The target is a tetratricopeptide repeat protein from Rothia, or possibly one domain of it.

Target sequence: TAWSKIRREKEIDPKTYAQAQLGLGTAYAESGKPDQAIKTWSSISHDDDPKTYADAQLNLGNTYDDLGKLDEAIKTWSSISHDDDPETYA

Starting minibinder sequence: MFFEMVRELMEDPGPNLRPDLAFILGYYVGQDDIPPEERERVRKILLVVVNEGSDEDIIEALRDYYEVAPPEDRPVVERAIRVFEAQ

In silico complex, binder last:
Amino acid sequence: TAWSKIRREKEIDPKTYAQAQLGLGTAYAESGKPDQAIKTWSSISHDDDPKTYADAQLNLGNTYDDLGKLDEAIKTWSSISHDDDPETYA
Amino acid sequence: MFFEMVRELMEDPGPNLRPDLAFILGYYVGQDDIPPEERERVRKILLVVVNEGSDEDIIEALRDYYEVAPPEDRPVVERAIRVFEAQ
């Protein structure tokens, strides 16, 4: 089917891949699995979908902060470009 | 909101049914324009799948969703239940 060609293969439909990984990472985090959430969100690249990337980087930074990893959180939040999420750039 | 991708998966599920379902549900949960109550309903199912629930756990989650699903979604939800029951 058409969906089976685009699932988990970011080279074919990177926007759908990025959106799915964002939702999956959030589910892992809500299930008390922050390591899996971090791995899932980290698979999203800016080229996949810049808006979804910005959301994922925000979630990554917040998760690092919750884990007490402030240096990683700041680095992650600083990676968000002004155009992707202008509220968080500063 | 289960329509297109879930219907296609359930017509030909293959050996990766659970990870495929998790991918589709993640996609729906990740959309910006989903009403919050619908996002929460789908998220409940997704949480069961990602927590490595048994086929019975997933069936129960789908039955719970069926009770509150829009009428147009119910046939796809019922088919999904039958697919997991046949595992």

Every structure and every effect on binding described here is a computational prediction rather than a measurement.

Step 1 mutates binder Leu47 to Trp, in helix 3, and the variant ranks lower than the starting design. The leucine rests against target Ala27, whereas the tryptophan variant cannot be placed on the target with confidence. The indole may be too bulky for this spot. The starting sequence remains the working design.

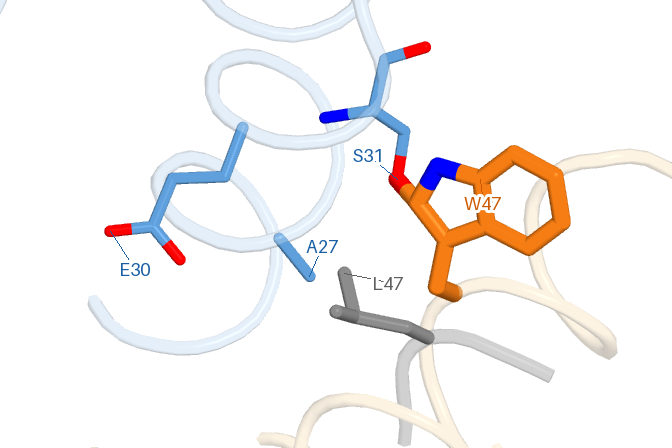
Leu47 to Trp beside target Ala27, Glu30 and Ser31, with the old side chain in gray, the new one in orange and target residues in blue. Throughout, dashed lines are the polar contacts of just the one model drawn; the text counts only contacts that most of the models share.

Step 2 changes Phe23 to His in the binder's helix 2. Predicted binding is weaker. The phenylalanine lies against target Arg7, Arg8, Tyr17 and Ala20. Histidine keeps Arg7 and Ala20, adds target Ile6 and hydrogen bonds to target Gln21, while binder Met5 and Tyr27 pick up target Ala2 and Ile6, respectively. These gains apparently do not make up for losing a larger, nonpolar ring.

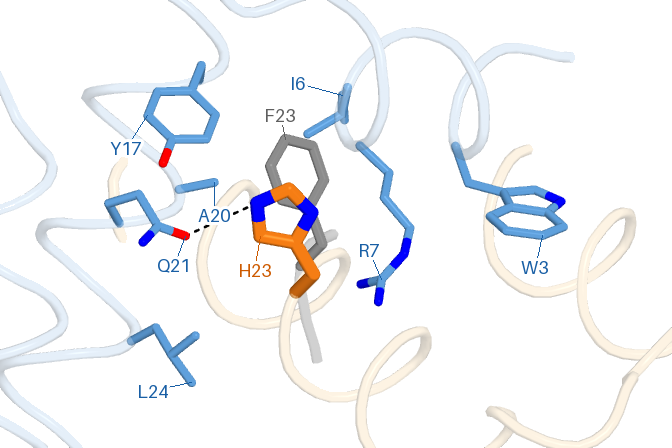
Phe23 to His among target Ile6, Arg7, Tyr17, Ala20 and Gln21.

Step 3 pairs Tyr27 to Val in binder helix 2 with Val50 to Ala in helix 3, and ranks far lower. In the working design, Tyr27 covers target Thr16, Gln19 and Ala20, and Val50 meets target Ala27 and Tyr28, with a backbone hydrogen bond to target Lys33. The variant has no reliable bound arrangement. Both mutations remove packing surface, a likely cause, though their shares cannot be separated.

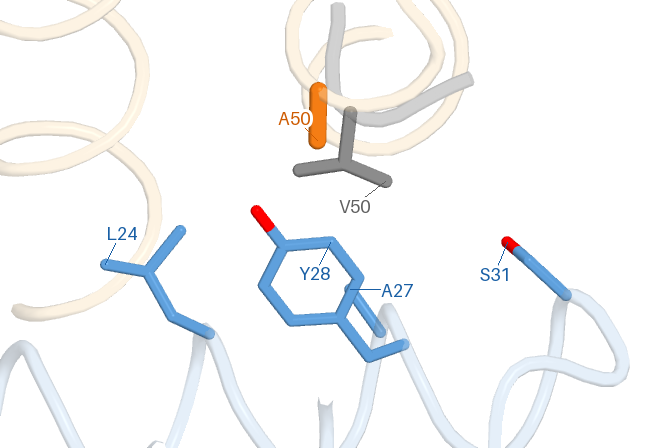
Val50 to Ala, laid onto the earlier design's pose, near target Leu24, Ala27, Tyr28 and Ser31.

In step 4, Glu8 to Arg in binder helix 1 leaves predicted binding about the same. The glutamate leans on target Trp3, which the arginine only grazes. Since the charge can be reversed with so little effect, this position probably contributes little. Glu8 stays.

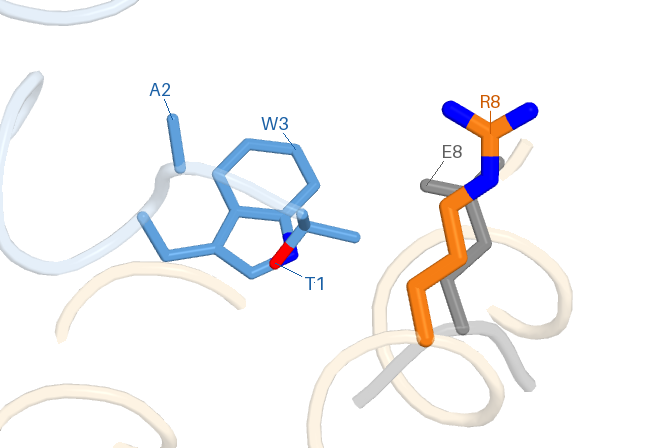
Glu8 to Arg next to target Thr1, Ala2 and Trp3.

Step 5 combines Leu9 to Tyr in binder helix 1 with Asp20 to Ala in helix 2. Together they are expected to reduce affinity. Leu9 has no lasting contact with the target, but Asp20 forms a salt bridge with target Arg8, and the variant's placement is uncertain. Losing the charge pair is a plausible reason, although the tyrosine could also disturb the binder's own packing.

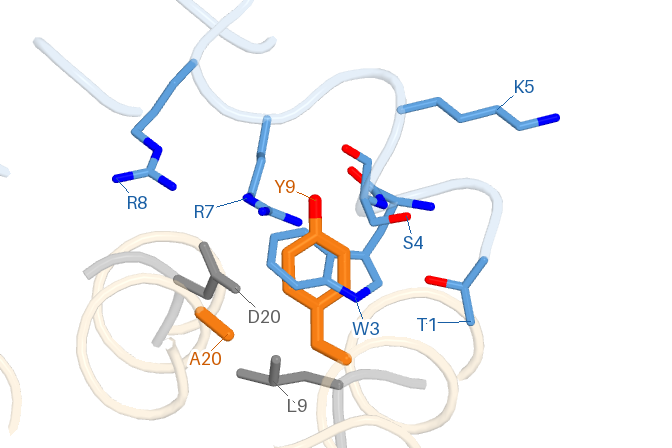
Leu9 to Tyr and Asp20 to Ala, overlaid on the earlier pose, with target Trp3, Ser4, Arg7 and Arg8.

Step 6, binder Phe23 to Ala, ranks lower. Of the ring's contacts with target Arg7, Arg8, Tyr17 and Ala20, only a faint touch on Ala20 survives. Taken with the histidine result, this suggests that the site needs a sizeable hydrophobic group to fill it.

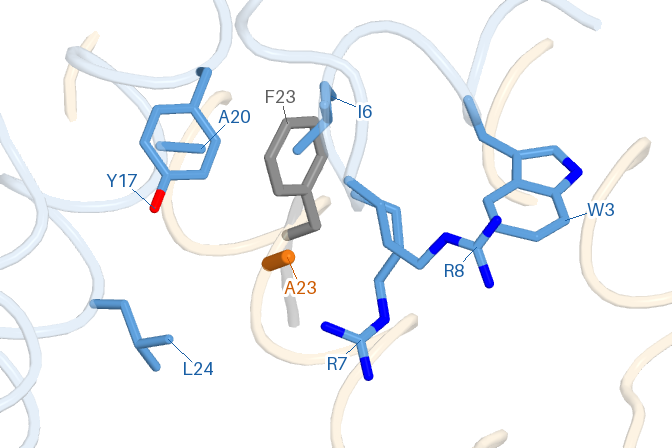
Phe23 to Ala amid target Arg7, Arg8, Tyr17 and Ala20.

Step 7 introduces Asp32 to Ser in a binder loop and Val50 to Tyr in helix 3, and predicted binding is weaker. Position 32 gives up a marginal contact with target Lys51. Tyr50 lies on target Leu24 and Tyr28, without valine's contact with target Ala27 or its backbone hydrogen bond to Lys33. Binder Asn51 also loses its hydrogen bond to target Ser31. Binder Pro19, Arg43 and Leu46 newly reach target Arg7, Ala27 and Leu24, respectively, so the large ring may shift the interface, but neither mutation is tested alone.

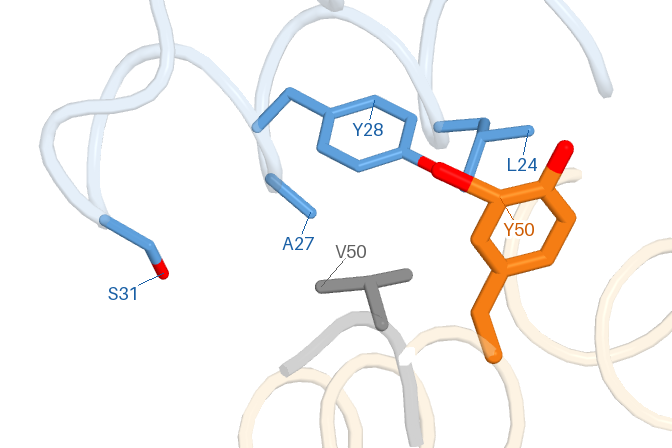
Val50 to Tyr facing target Leu24, Ala27, Tyr28 and Ser31.

Leu46 to Phe in binder helix 3, the mutation in step 8, is expected to reduce affinity. Leucine sits against target Ala27. With phenylalanine the complex is not modelled confidently, so there are no new contacts to explain the result.

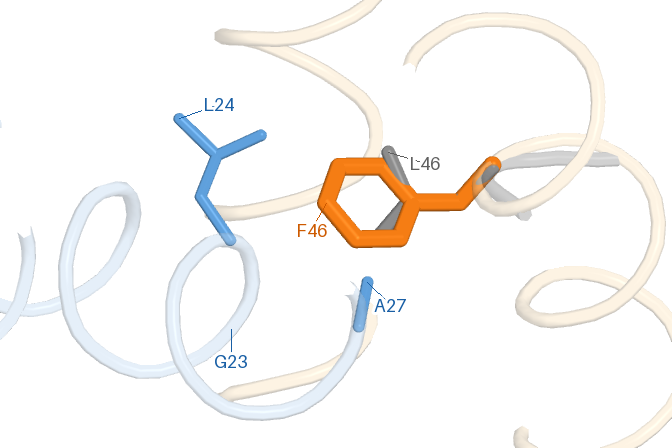
Leu46 to Phe, superimposed on the earlier pose, by target Gly23, Leu24 and Ala27.

Step 9 takes binder Val50 to Trp, and predicted binding is far weaker. No dependable pose replaces valine's fit against target Ala27 and Tyr28. A compact, branched side chain probably lets the backbone come close enough to hydrogen bond with target Lys33, while an indole would hold it away.

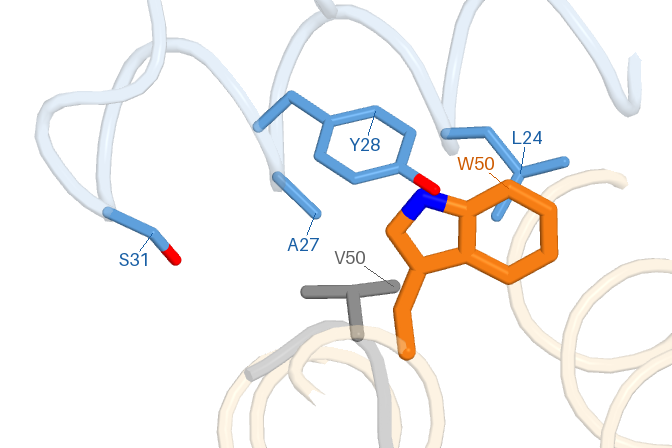
Val50 to Trp, set onto the earlier pose, with target Leu24, Ala27, Tyr28 and Ser31.

Step 10 changes Gly30 to Asn in binder helix 2, and the variant ranks higher. Glycine scarcely reaches target Gln19, whereas asparagine settles against target Leu22. Adding a modest side chain may extend the contact surface and restrain a flexible stretch of backbone. Asn30 enters the working design.

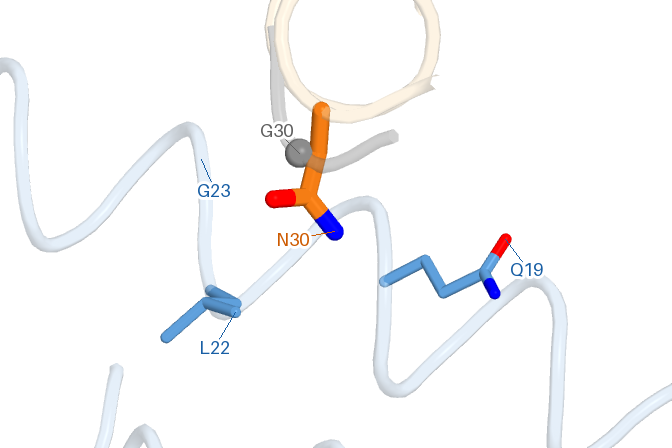
Gly30 to Asn near target Gln19, Leu22 and Gly23.

In step 11, Ala22 to Phe and Asn30 to Tyr, both in binder helix 2, weaken predicted binding relative to the new working design. Position 22 only skims target Leu24 with either side chain. Tyr30 keeps the contact with target Leu22, adds target Gln19 and hydrogen bonds to target Lys51. These richer contacts do not explain the drop, which could come from either mutation.

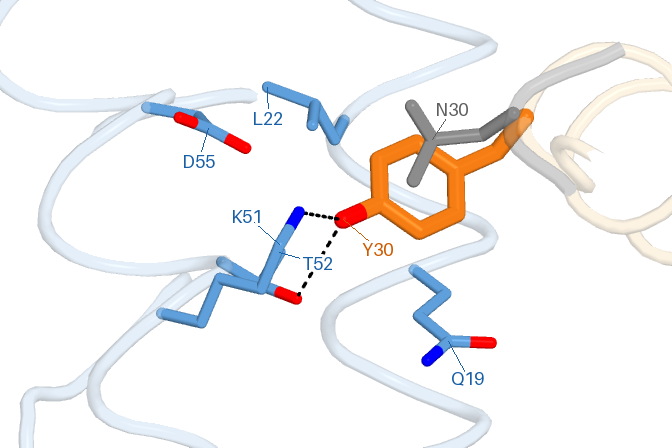
Asn30 to Tyr with target Gln19, Leu22 and Lys51.

Step 12 mutates Glu52 to Leu in a binder loop and ranks lower. Glutamate forms a salt bridge with target Lys33, but leucine hardly touches that residue. A nonpolar side chain cannot balance the lysine's positive charge, which likely accounts for the loss.

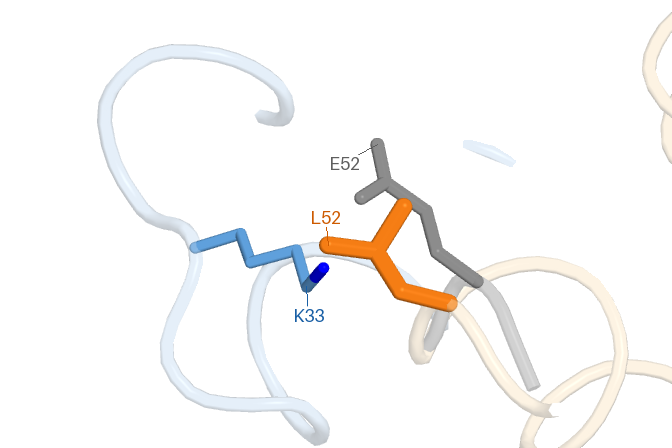
Glu52 to Leu opposite target Lys33.

Step 13, Arg41 to Leu in binder helix 3, is expected to enhance affinity. Neither side chain makes consistent contact with the target. Elsewhere, binder Pro19 now rests on target Arg7, binder Asp20 forms a salt bridge with that arginine, and binder Phe23 reaches target Trp3. The effect seems indirect, perhaps through better packing among the binder's own helices. Leu41 is carried forward with Asn30.

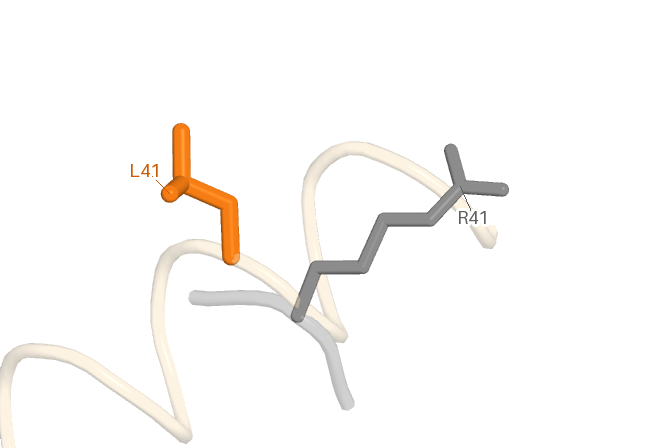
Arg41 to Leu, with no target residue close enough to be drawn.

Step 14 makes two mutations in binder helix 3, Glu37 to Asn and Leu47 to Pro. Predicted binding is stronger. Position 37 has no steady partner on the target before or after, and position 47 trades packing on target Ala27 for a glancing contact with Ser31. Binder Ala22 now presses on target Leu24. Meanwhile, binder Pro19 loses its packing on target Arg7, binder Gln31 its hydrogen bond to target Gln19, and binder Arg43 its salt bridge to target Glu30. The contacts alone do not account for the gain. Proline often bends a helix and might reseat the binder, but its effect is not isolated. Both mutations join the working design.

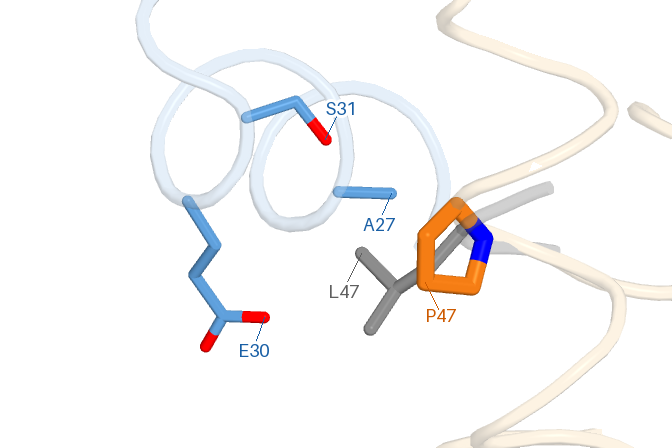
Leu47 to Pro alongside target Ala27, Glu30 and Ser31.

With Pro19 to Glu in binder helix 2 and Leu46 to Phe in helix 3, step 15 ranks about level with the working design. Glu19 turns a slight contact with target Arg7 into a salt bridge. Phe46 keeps target Ala27 and spreads onto target Leu24, while binder Ala22 loses its packing on that leucine. Gains and losses may cancel, which would fit the lower rank of Phe46 alone in step 8, though the surrounding sequence has since changed. Neither mutation is kept.

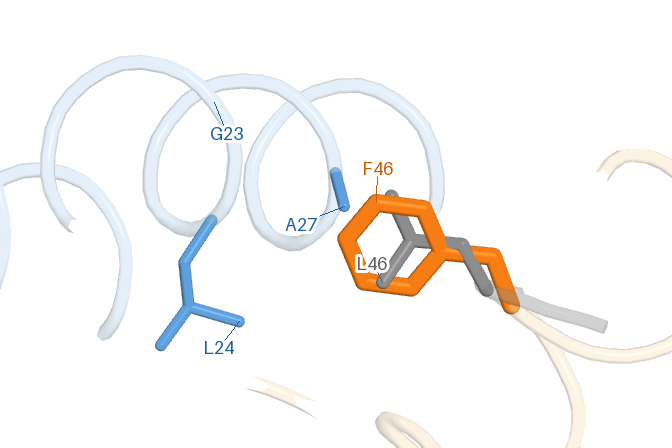
Leu46 to Phe next to target Gly23, Leu24 and Ala27.

Step 16 changes binder Phe23 to Tyr and is expected to reduce affinity sharply. By now the phenylalanine nestles among target Trp3, Ile6, Arg7, Tyr17, Ala20 and Gln21, of which tyrosine retains only Ala20. Binder Ala22 and Tyr27 lose their packing on target Leu24 and Trp3, respectively, and binder Val50 loses its backbone hydrogen bond to target Lys33. New contacts from binder Glu8 to target Trp3 and from binder Asn51 to target Lys33 do not compensate. The site seems to have no room for a polar hydroxyl at the ring's tip.

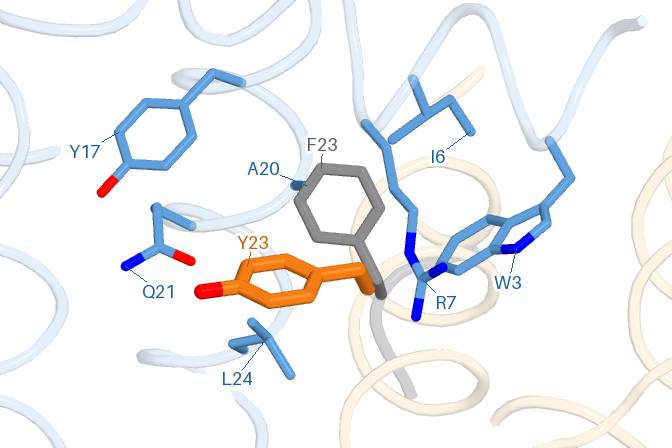
Phe23 to Tyr with target Trp3, Ile6, Arg7, Tyr17, Ala20 and Gln21.

Met5 to Phe in binder helix 1 ranks lower in step 17. Both side chains lie against target Trp3, but the variant loses the packing between binder Ala22 and target Leu24. Flexible methionine may adapt to the indole, where a rigid ring nudges the binder out of position.

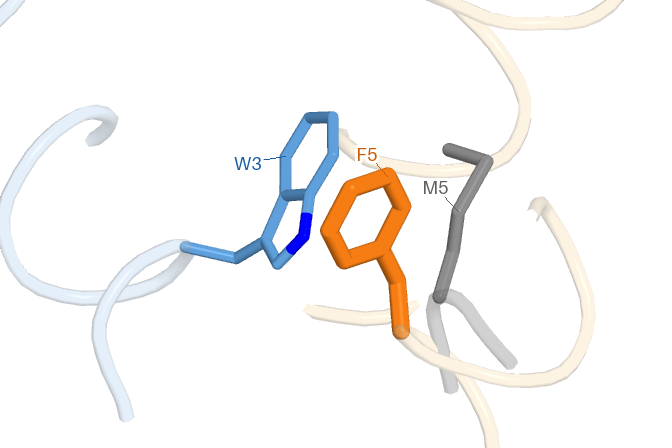
Met5 to Phe beside target Trp3.

Step 18 mutates Ala22 to Ser in binder helix 2, and predicted binding is much weaker. Alanine's methyl group fits against target Leu24, which serine only brushes, although binder Gln31 regains its hydrogen bond to target Gln19. A hydroxyl is a poor partner for leucine, and serine favors helices less than alanine does, so both effects may contribute.

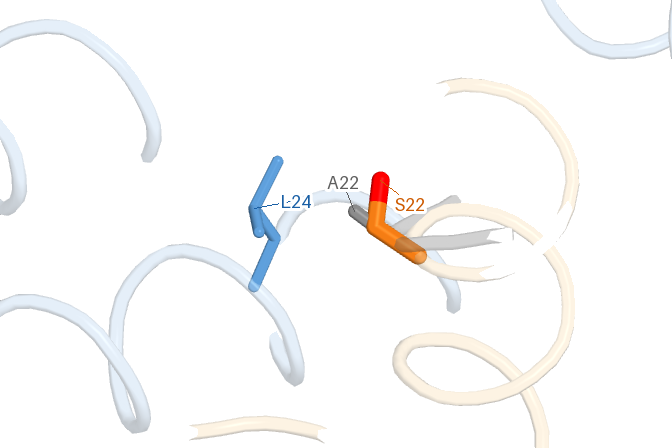
Ala22 to Ser facing target Leu24.

In step 19, Asn16 to Gln in a binder loop leaves the ranking essentially unchanged. Either amide makes only passing contact with target Arg7, so the extra length appears to offer nothing. Asn16 stays.

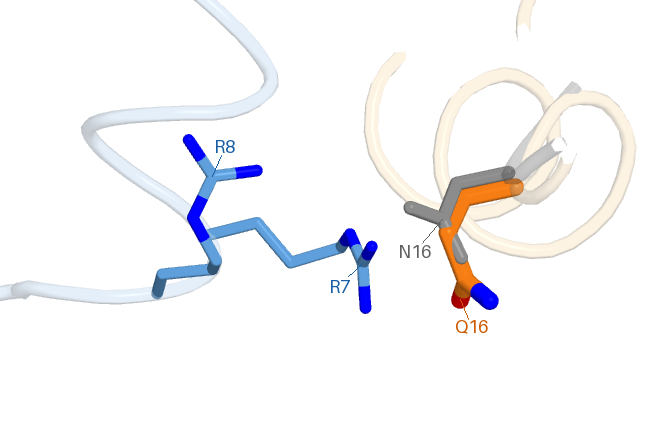
Asn16 to Gln near target Arg7 and Arg8.

The best design overall is the working design from step 14. It carries Gly30 to Asn, Glu37 to Asn, Arg41 to Leu and Leu47 to Pro, ranks far higher than the start, and has a confidently predicted interface.

Final sequence: MFFEMVRELMEDPGPNLRPDLAFILGYYVNQDDIPPNERELVRKILPVVVNEGSDEDIIEALRDYYEVAPPEDRPVVERAIRVFEAQ

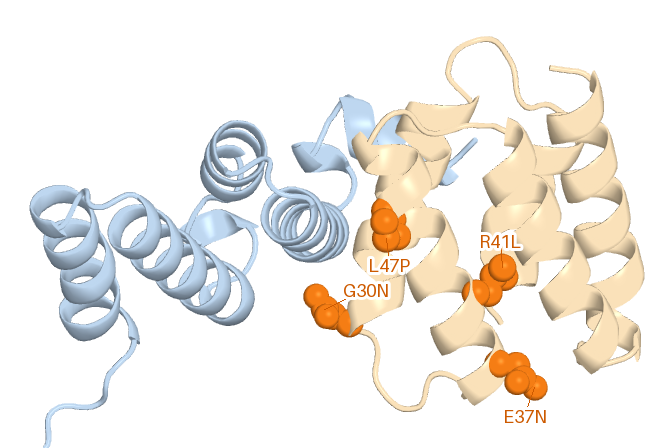
The whole final complex, with the target in pale blue, the binder in pale orange and the side chains that differ from the start as orange spheres.

The predictions favor a binder whose helix 2 presents a closely fitted, largely hydrophobic face. At its center is Phe23, set between target Trp3, Ile6, Arg7, Tyr17, Ala20 and Gln21. Beside it, the small, nonpolar Ala22 meets target Leu24, and binder Tyr27 spans target Trp3, Thr16, Gln19 and Ala20. Binder Met5 and Ile24 add nonaromatic packing around target Trp3. On helix 3, the models favor the aliphatic Leu46 and compact Val50 against target Ala27, with hydrogen bonds from Val50 to target Lys33 through the backbone and from binder Asn51 to target Ser31.

Acidic side chains appear useful opposite the target's basic ones: binder Asp20 pairs with target Arg7, and binder Glu52, paired with target Lys33 when tested, is preferred to leucine. Asparagine is favored over glycine at binder position 30, though it is not among the main final contacts. Leu41 and the combination of Asn37 with Pro47 seem to help indirectly.

The predictions argue against shrinking binder Phe23 or making it more polar, adding a hydroxyl at position 22, trimming Tyr27 and Val50 together, and placing large aromatic rings at positions 5, 47 or 50. A ring at 46 brings no predicted benefit either. Against this target, the models reward side chains of the right size and polarity more than added bulk.